Interviewer: The target is cell division protein ZapA from Nitrospirota: MGSIEVDILGQKYTIKGDAPEDYIKKLAAFVDLKLKEVHSSSPSMAPLKAAILVSLNIADELHRLREEHEKAAKNIEEKAKVLTGLFD

The starting nanobody, numbered sequentially along its chain, is: EVQLVESGGGLVQPGGSLRLSCAASGFDFFNVRSSWVRQAPGKGLEWIGTIFLFGNTLYNPSLKSLVTISRDNSKNTLYLQMNSLRAEDTATYYCAALVFLFDGDTIYSMDYWGQGTTVTVSS

Computed backbone of the complex, before any changes:
Amino acid sequence: MGSIEVDILGQKYTIKGDAPEDYIKKLAAFVDLKLKEVHSSSPSMAPLKAAILVSLNIADELHRLREEHEKAAKNIEEKAKVLTGLFD
Amino acid sequence: EVQLVESGGGLVQPGGSLRLSCAASGFDFFNVRSSWVRQAPGKGLEWIGTIFLFGNTLYNPSLKSLVTISRDNSKNTLYLQMNSLRAEDTATYYCAALVFLFDGDTIYSMDYWGQGTTVTVSS
């Protein structure tokens, strides 16, 4: 089990676990960058509010990509049904 | 205050290339998902593509080979590169962004659009 130190909004956190260090640092760096971008746009915003905005944007992207993945899976399924019908 | 301003439109010959710009103020493009949309004269809106927080892009399949969306953080600017332009690409081109904002304890979800920039492909 590894122990990885990251910086997020100027605070140090220790993350313990089995995940690769490069991956954990990539996640932390991304979150830190997004929080700093919100902070530069609204310097007086409380850190919790900044985290909520970043979370909403991440959730929006996740759901949009999930929707596109579901569309792609459905299109593959439909093409497979057409091909199966040709061989029946 | 959130503002989007498109530029780079104009008259271009068929087969030509053009890069459109969208400058933002009041938010950072790297912190939101943003899109290019176009409207040909007398037609409805046509989605061109979207760029997300991670830099991933999704494109309208019919335009995917002709367009590229990118961002420049140092200029807070969204770009649309268009190649092999045809008369049917004549349209007003808009950039749009979904922005979440706190006002007190209320979060507003707002779609912001620029005024558009007009591209004319003469045949």

Designer: All structures and binding changes here are computed predictions, not measurements.

Interviewer: What do the nanobody mutations V32S, L101Q and F102W do?

Designer: They are predicted to stabilize the complex, making this variant the incumbent, the design we build on. In CDR3, W102 keeps phenylalanine's contacts with ZapA's K49, I52 and L53, reaches its M45, and hydrogen-bonds to its K49 backbone. Positions 32 and 101 make little or no contact, so tryptophan is the likeliest contributor, though it isn't tested alone.

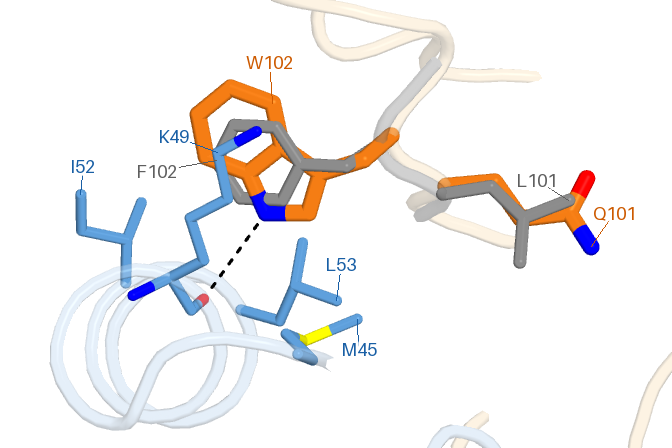
F102W and L101Q with ZapA's M45, K49, I52 and L53, showing old side chains in gray, new ones in orange and target residues in blue. In every panel, a dashed line is a polar contact in that particular model; the text goes by what most predictions agree on, which may be fewer bonds.

Interviewer: What about S32V, F52Y and W102F?

Designer: Predicted binding is reduced, and the incumbent stays. The variant gives up the tryptophan and alters the ring lying against ZapA's E61 and R64. It has no reliable modelled placement, so contacts cannot explain the loss.

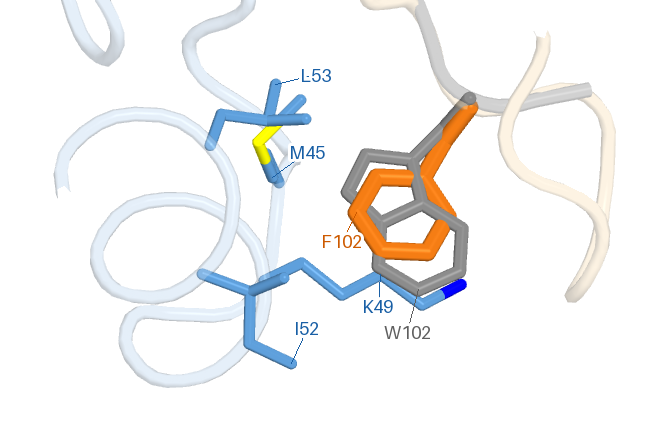
W102F beside ZapA's M45, K49, I52 and L53.

Interviewer: And F54M, L98H and F100D?

Designer: These are predicted to destabilize the complex greatly. The incumbent's F54 rests on ZapA's F30 and K34, and its F100 on ZapA's L56 and N57. Putting a charge against that leucine could be costly, but the variant's pose is too uncertain to tell.

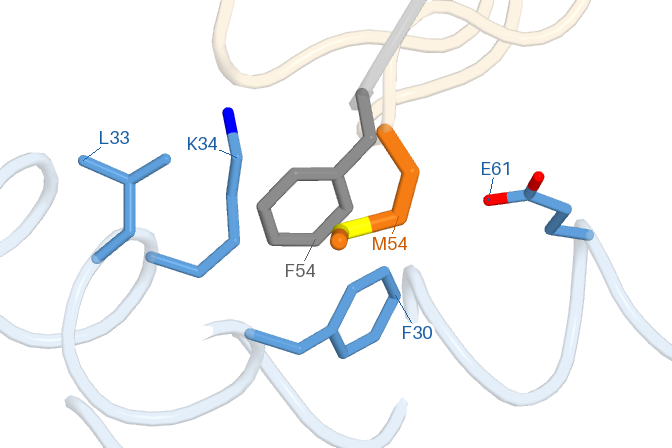
F54M laid onto the earlier design's pose, with ZapA's F30, L33, K34 and E61.

Interviewer: How do F30Y, L98F and D105T fare?

Designer: Predicted binding is essentially unchanged, so none is kept. Y30 repeats phenylalanine's contacts with ZapA's K34 and E37. F98 settles against the target's D60, while T105 loses a faint contact with its K49.

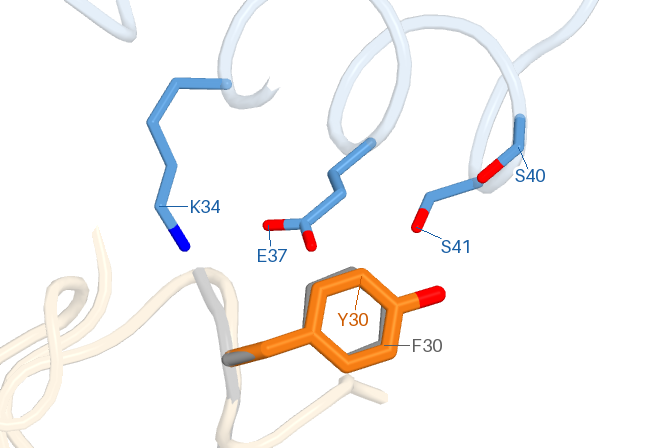
F30Y near ZapA's K34, E37, S40 and S41.

Interviewer: What happens with D28A, F30G and N31V?

Designer: Predicted binding improves, giving a new incumbent. A28 trades a hydrogen bond to ZapA's S41 for packing on its E37, and G30 keeps the backbone hydrogen bond to its K34. V31 extends from the target's V38 to E37 and N57, so a compact nonpolar group may suit this spot. However, the pose shifts and CDR2's backbone gains hydrogen bonds to ZapA's E61, leaving the credit unclear.

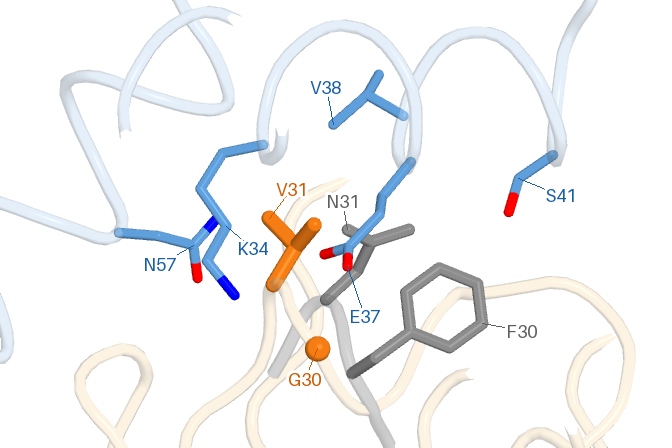
N31V and F30G with ZapA's K34, E37, V38, S41 and N57.

Interviewer: What does S32R do alone?

Designer: It is predicted to destabilize the complex. Like serine, arginine only grazes ZapA's N57, and the binder's V31 stops packing there. The long charged chain may disturb its neighbor without finding a partner.

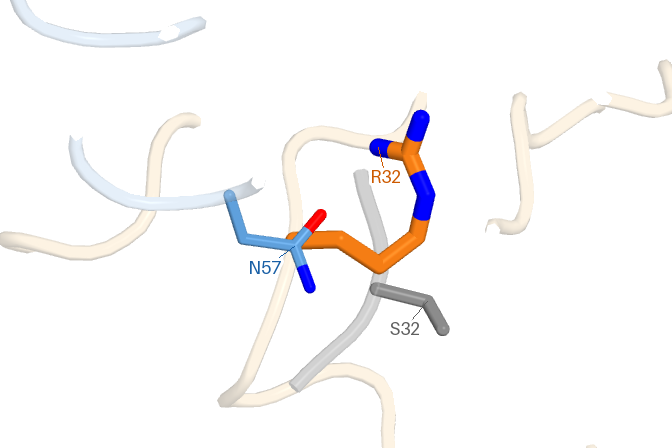
S32R near ZapA's N57.

Interviewer: And G104S?

Designer: Predicted binding holds level, and glycine stays. Both residues hydrogen-bond to ZapA's K49 through their backbone, which probably explains why the side chain adds nothing.

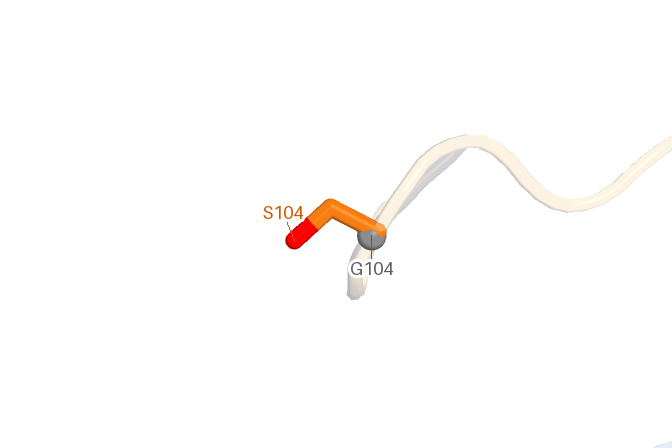
G104S, with no target residue close enough to draw.

Interviewer: What about F52I, F100I and I107L?

Designer: Predicted binding is sharply reduced. The variant removes the rings lying on ZapA's E61 and R64 and on its L56 and N57, and reshapes the side chain against its L53 and L56. Losing broad aromatic surfaces may matter, but no dependable pose emerges to support that.

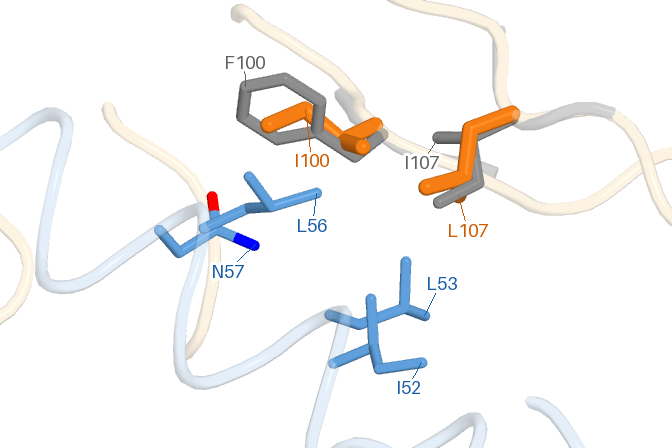
F100I and I107L with ZapA's I52, L53, L56 and N57.

Interviewer: How does F54L fare?

Designer: It leaves predicted binding about the same and isn't kept. Leucine preserves the packing on ZapA's F30 and E61 and the backbone hydrogen bond to that glutamate, suggesting a ring is unnecessary here.

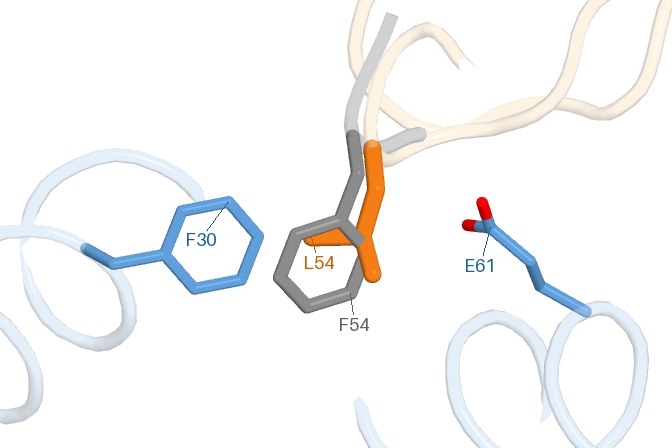
F54L beside ZapA's F30 and E61.

Interviewer: And F54S?

Designer: This mutation is predicted to stabilize the complex and joins the incumbent. Serine still touches ZapA's F30, and its hydroxyl adds a hydrogen bond to the target's E61. The binder's L53 now packs on ZapA's F30, K34 and E61, although backbone hydrogen bonds from binder positions 31 and 53 disappear. A small donor plausibly satisfies the carboxylate while giving its neighbor room.

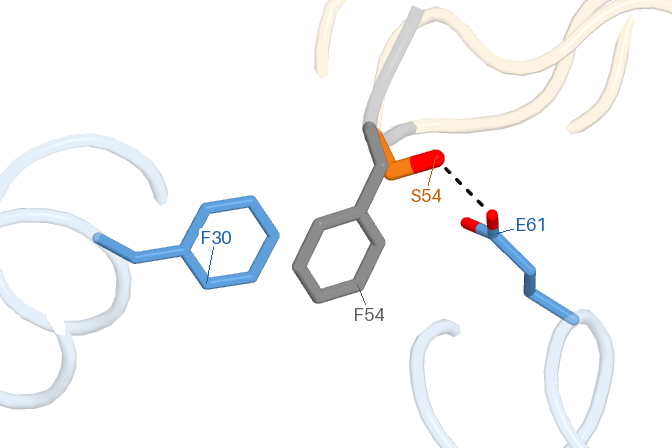
F54S beside ZapA's F30 and E61.

Interviewer: What does F52Y do by itself?

Designer: Predicted binding is effectively unchanged, so the incumbent stands. Tyrosine lies on ZapA's E61 and R64 as phenylalanine does, adding a hydrogen bond to that arginine. The bond may merely replace one with water.

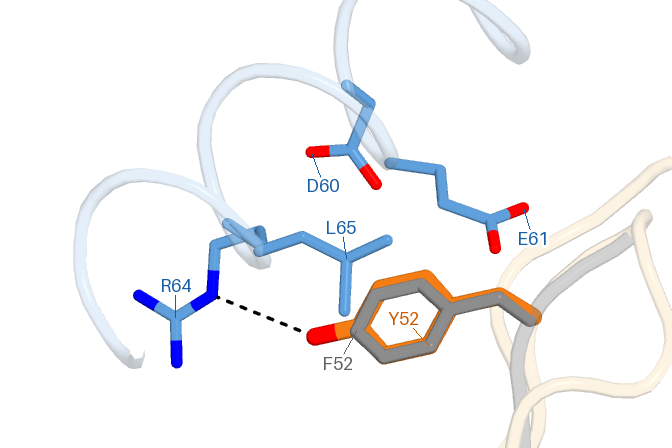
F52Y with ZapA's D60, E61, R64 and L65.

Interviewer: What happens with L98R, F100V and G104Y?

Designer: Together they reduce predicted binding. Where F100 packs on ZapA's L56 and N57, valine only brushes the surface. R98 finds no steady partner, and Y104 keeps the backbone bond to the target's K49. Lost packing at binder position 100 is a plausible cause, though not an isolated one.

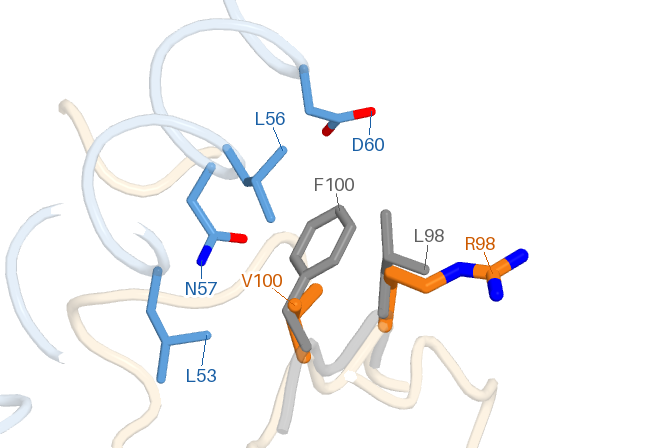
F100V and L98R with ZapA's L53, L56, N57 and D60.

Interviewer: How about G30N, R33Y and F52Y?

Designer: The complex is predicted to be strongly destabilized. N30 adds contacts with ZapA's K34 and E37, but Y33 gives up arginine's salt bridge to the target's D60 and leans on its R64 instead. Since F52Y alone is neutral, I suspect the lost bridge, though the binder's A28, S54 and N73 also lose contacts.

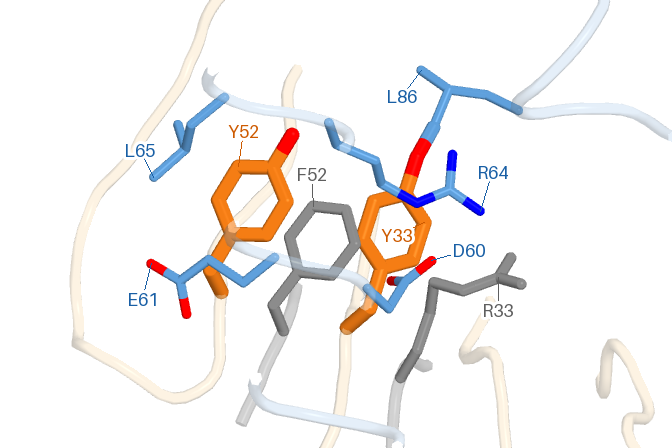
F52Y and R33Y with ZapA's D60, E61, R64 and L65.

Interviewer: And G30Y, L53Q and W102D?

Designer: Predicted binding falls steeply. D102 forms a salt bridge with ZapA's K49 but abandons its M45, I52 and L53. The binder's Q53 bonds to the backbone of ZapA's N57 but loses leucine's packing on the target's F30 and E61. Y30 adds packing on ZapA's L33, K34 and E37, yet these gains apparently cannot replace the lost hydrophobic coverage.

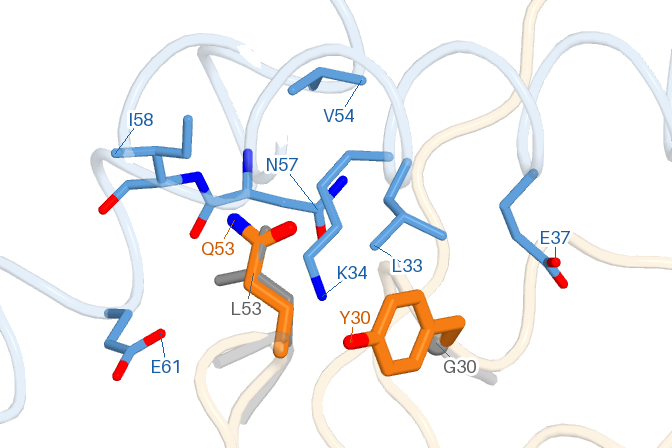
L53Q and G30Y with ZapA's L33, K34, E37, N57, I58 and E61.

Interviewer: What do S54P, N56D and L58Y do?

Designer: They are predicted to destabilize the complex severely. The incumbent's S54 and N56 both hydrogen-bond to ZapA's E61. Proline has neither a hydroxyl nor a backbone NH to donate, and D56 brings a negative charge near that glutamate, probably repelling it. Meanwhile, Y58 touches the target's L65 instead of its E68.

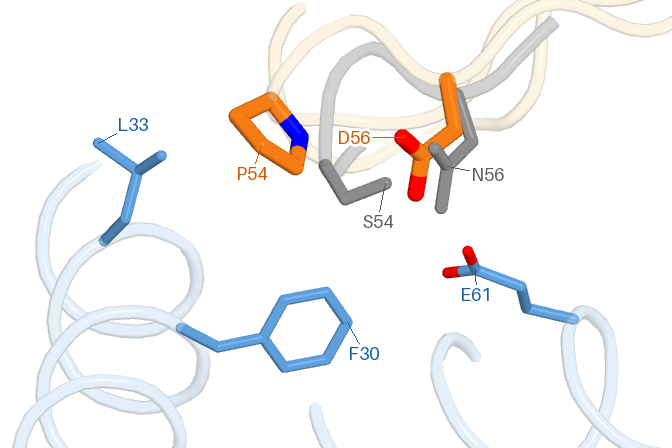
S54P and N56D, with the old binder laid onto the new pose, near ZapA's F30, L33 and E61.

Interviewer: What about F52Y, S54L and I107V?

Designer: Predicted binding is greatly reduced. L54 lacks serine's side-chain hydrogen bond to ZapA's E61, the binder's N56 loses its own, and the binder's L53 packs less widely. The shorter V107 scarcely reaches ZapA's L53 and L56. Either site could be responsible, or both.

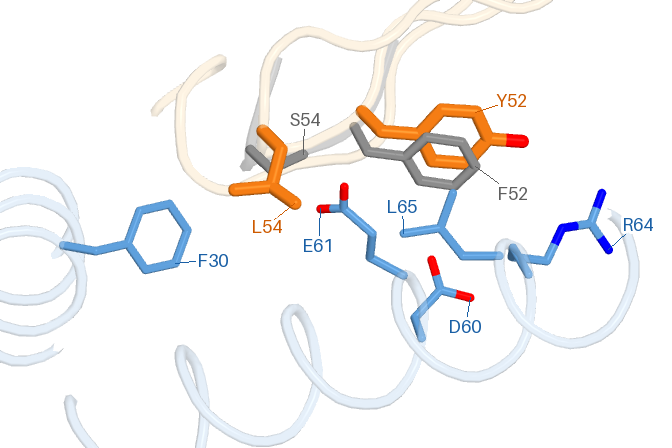
F52Y and S54L with ZapA's F30, D60, E61, R64 and L65.

Interviewer: And F52Y, N56R and L58N?

Designer: Predicted binding is improved, and this variant becomes the incumbent. R56 replaces a hydrogen bond to ZapA's E61 with salt bridges to its E61 and E68, and lies against its L65. N58 keeps leucine's contact with the target's E68 and adds a hydrogen bond, while Y52 packs as before. Complementing this acidic stretch probably helps, though N56R and L58N aren't tested separately.

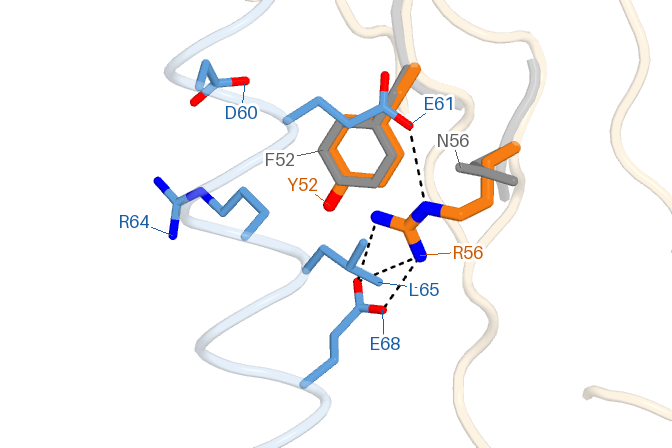
F52Y and N56R with ZapA's D60, E61, R64, L65 and E68.

Interviewer: Which design is best overall?

Designer: That last incumbent: EVQLVESGGGLVQPGGSLRLSCAASGFAFGVSRSSWVRQAPGKGLEWIGTIYLSGRTNYNPSLKSLVTISRDNSKNTLYLQMNSLRAEDTATYYCAALVFQWDGDTIYSMDYWGQGTTVTVSS

It carries D28A, F30G, N31V, V32S, F52Y, F54S, N56R, L58N, L101Q and F102W. Its predicted binding is greatly improved over the start, with moderate confidence in the modelled interface.

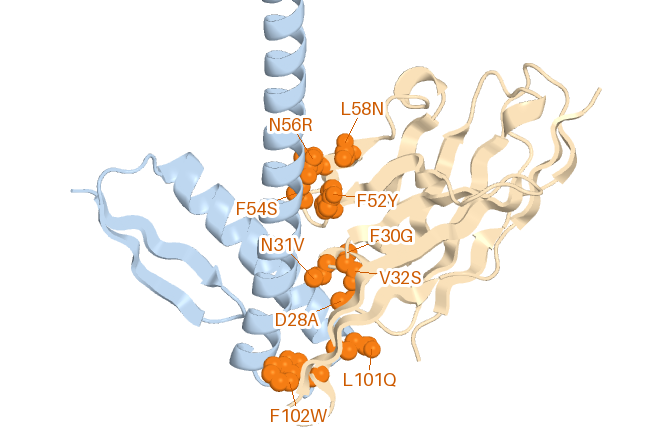
The final complex, with ZapA pale blue, the binder pale orange and side chains that differ from the start as orange spheres.

Interviewer: What does this target want from a binder?

Designer: Along ZapA's acidic D60, E61 and E68, the predictions favor positive charges and hydrogen-bond donors: the binder's R33, S54, R56 and N58. Of these, only serine's benefit is isolated. Over ZapA's M45, I52, L53 and L56, they favor large hydrophobic side chains, supplied by the binder's F100, W102 and I107. Elsewhere on the binder, they favor either phenylalanine or tyrosine at 52, leucine at 53, and compact residues at 28, 30 and 31.

They disfavor arginine at binder position 32. Judging from combined mutations, they also argue against shrinking 100, 102 or 107, giving up the salt bridge from 33, or facing ZapA's E61 with proline or another acid.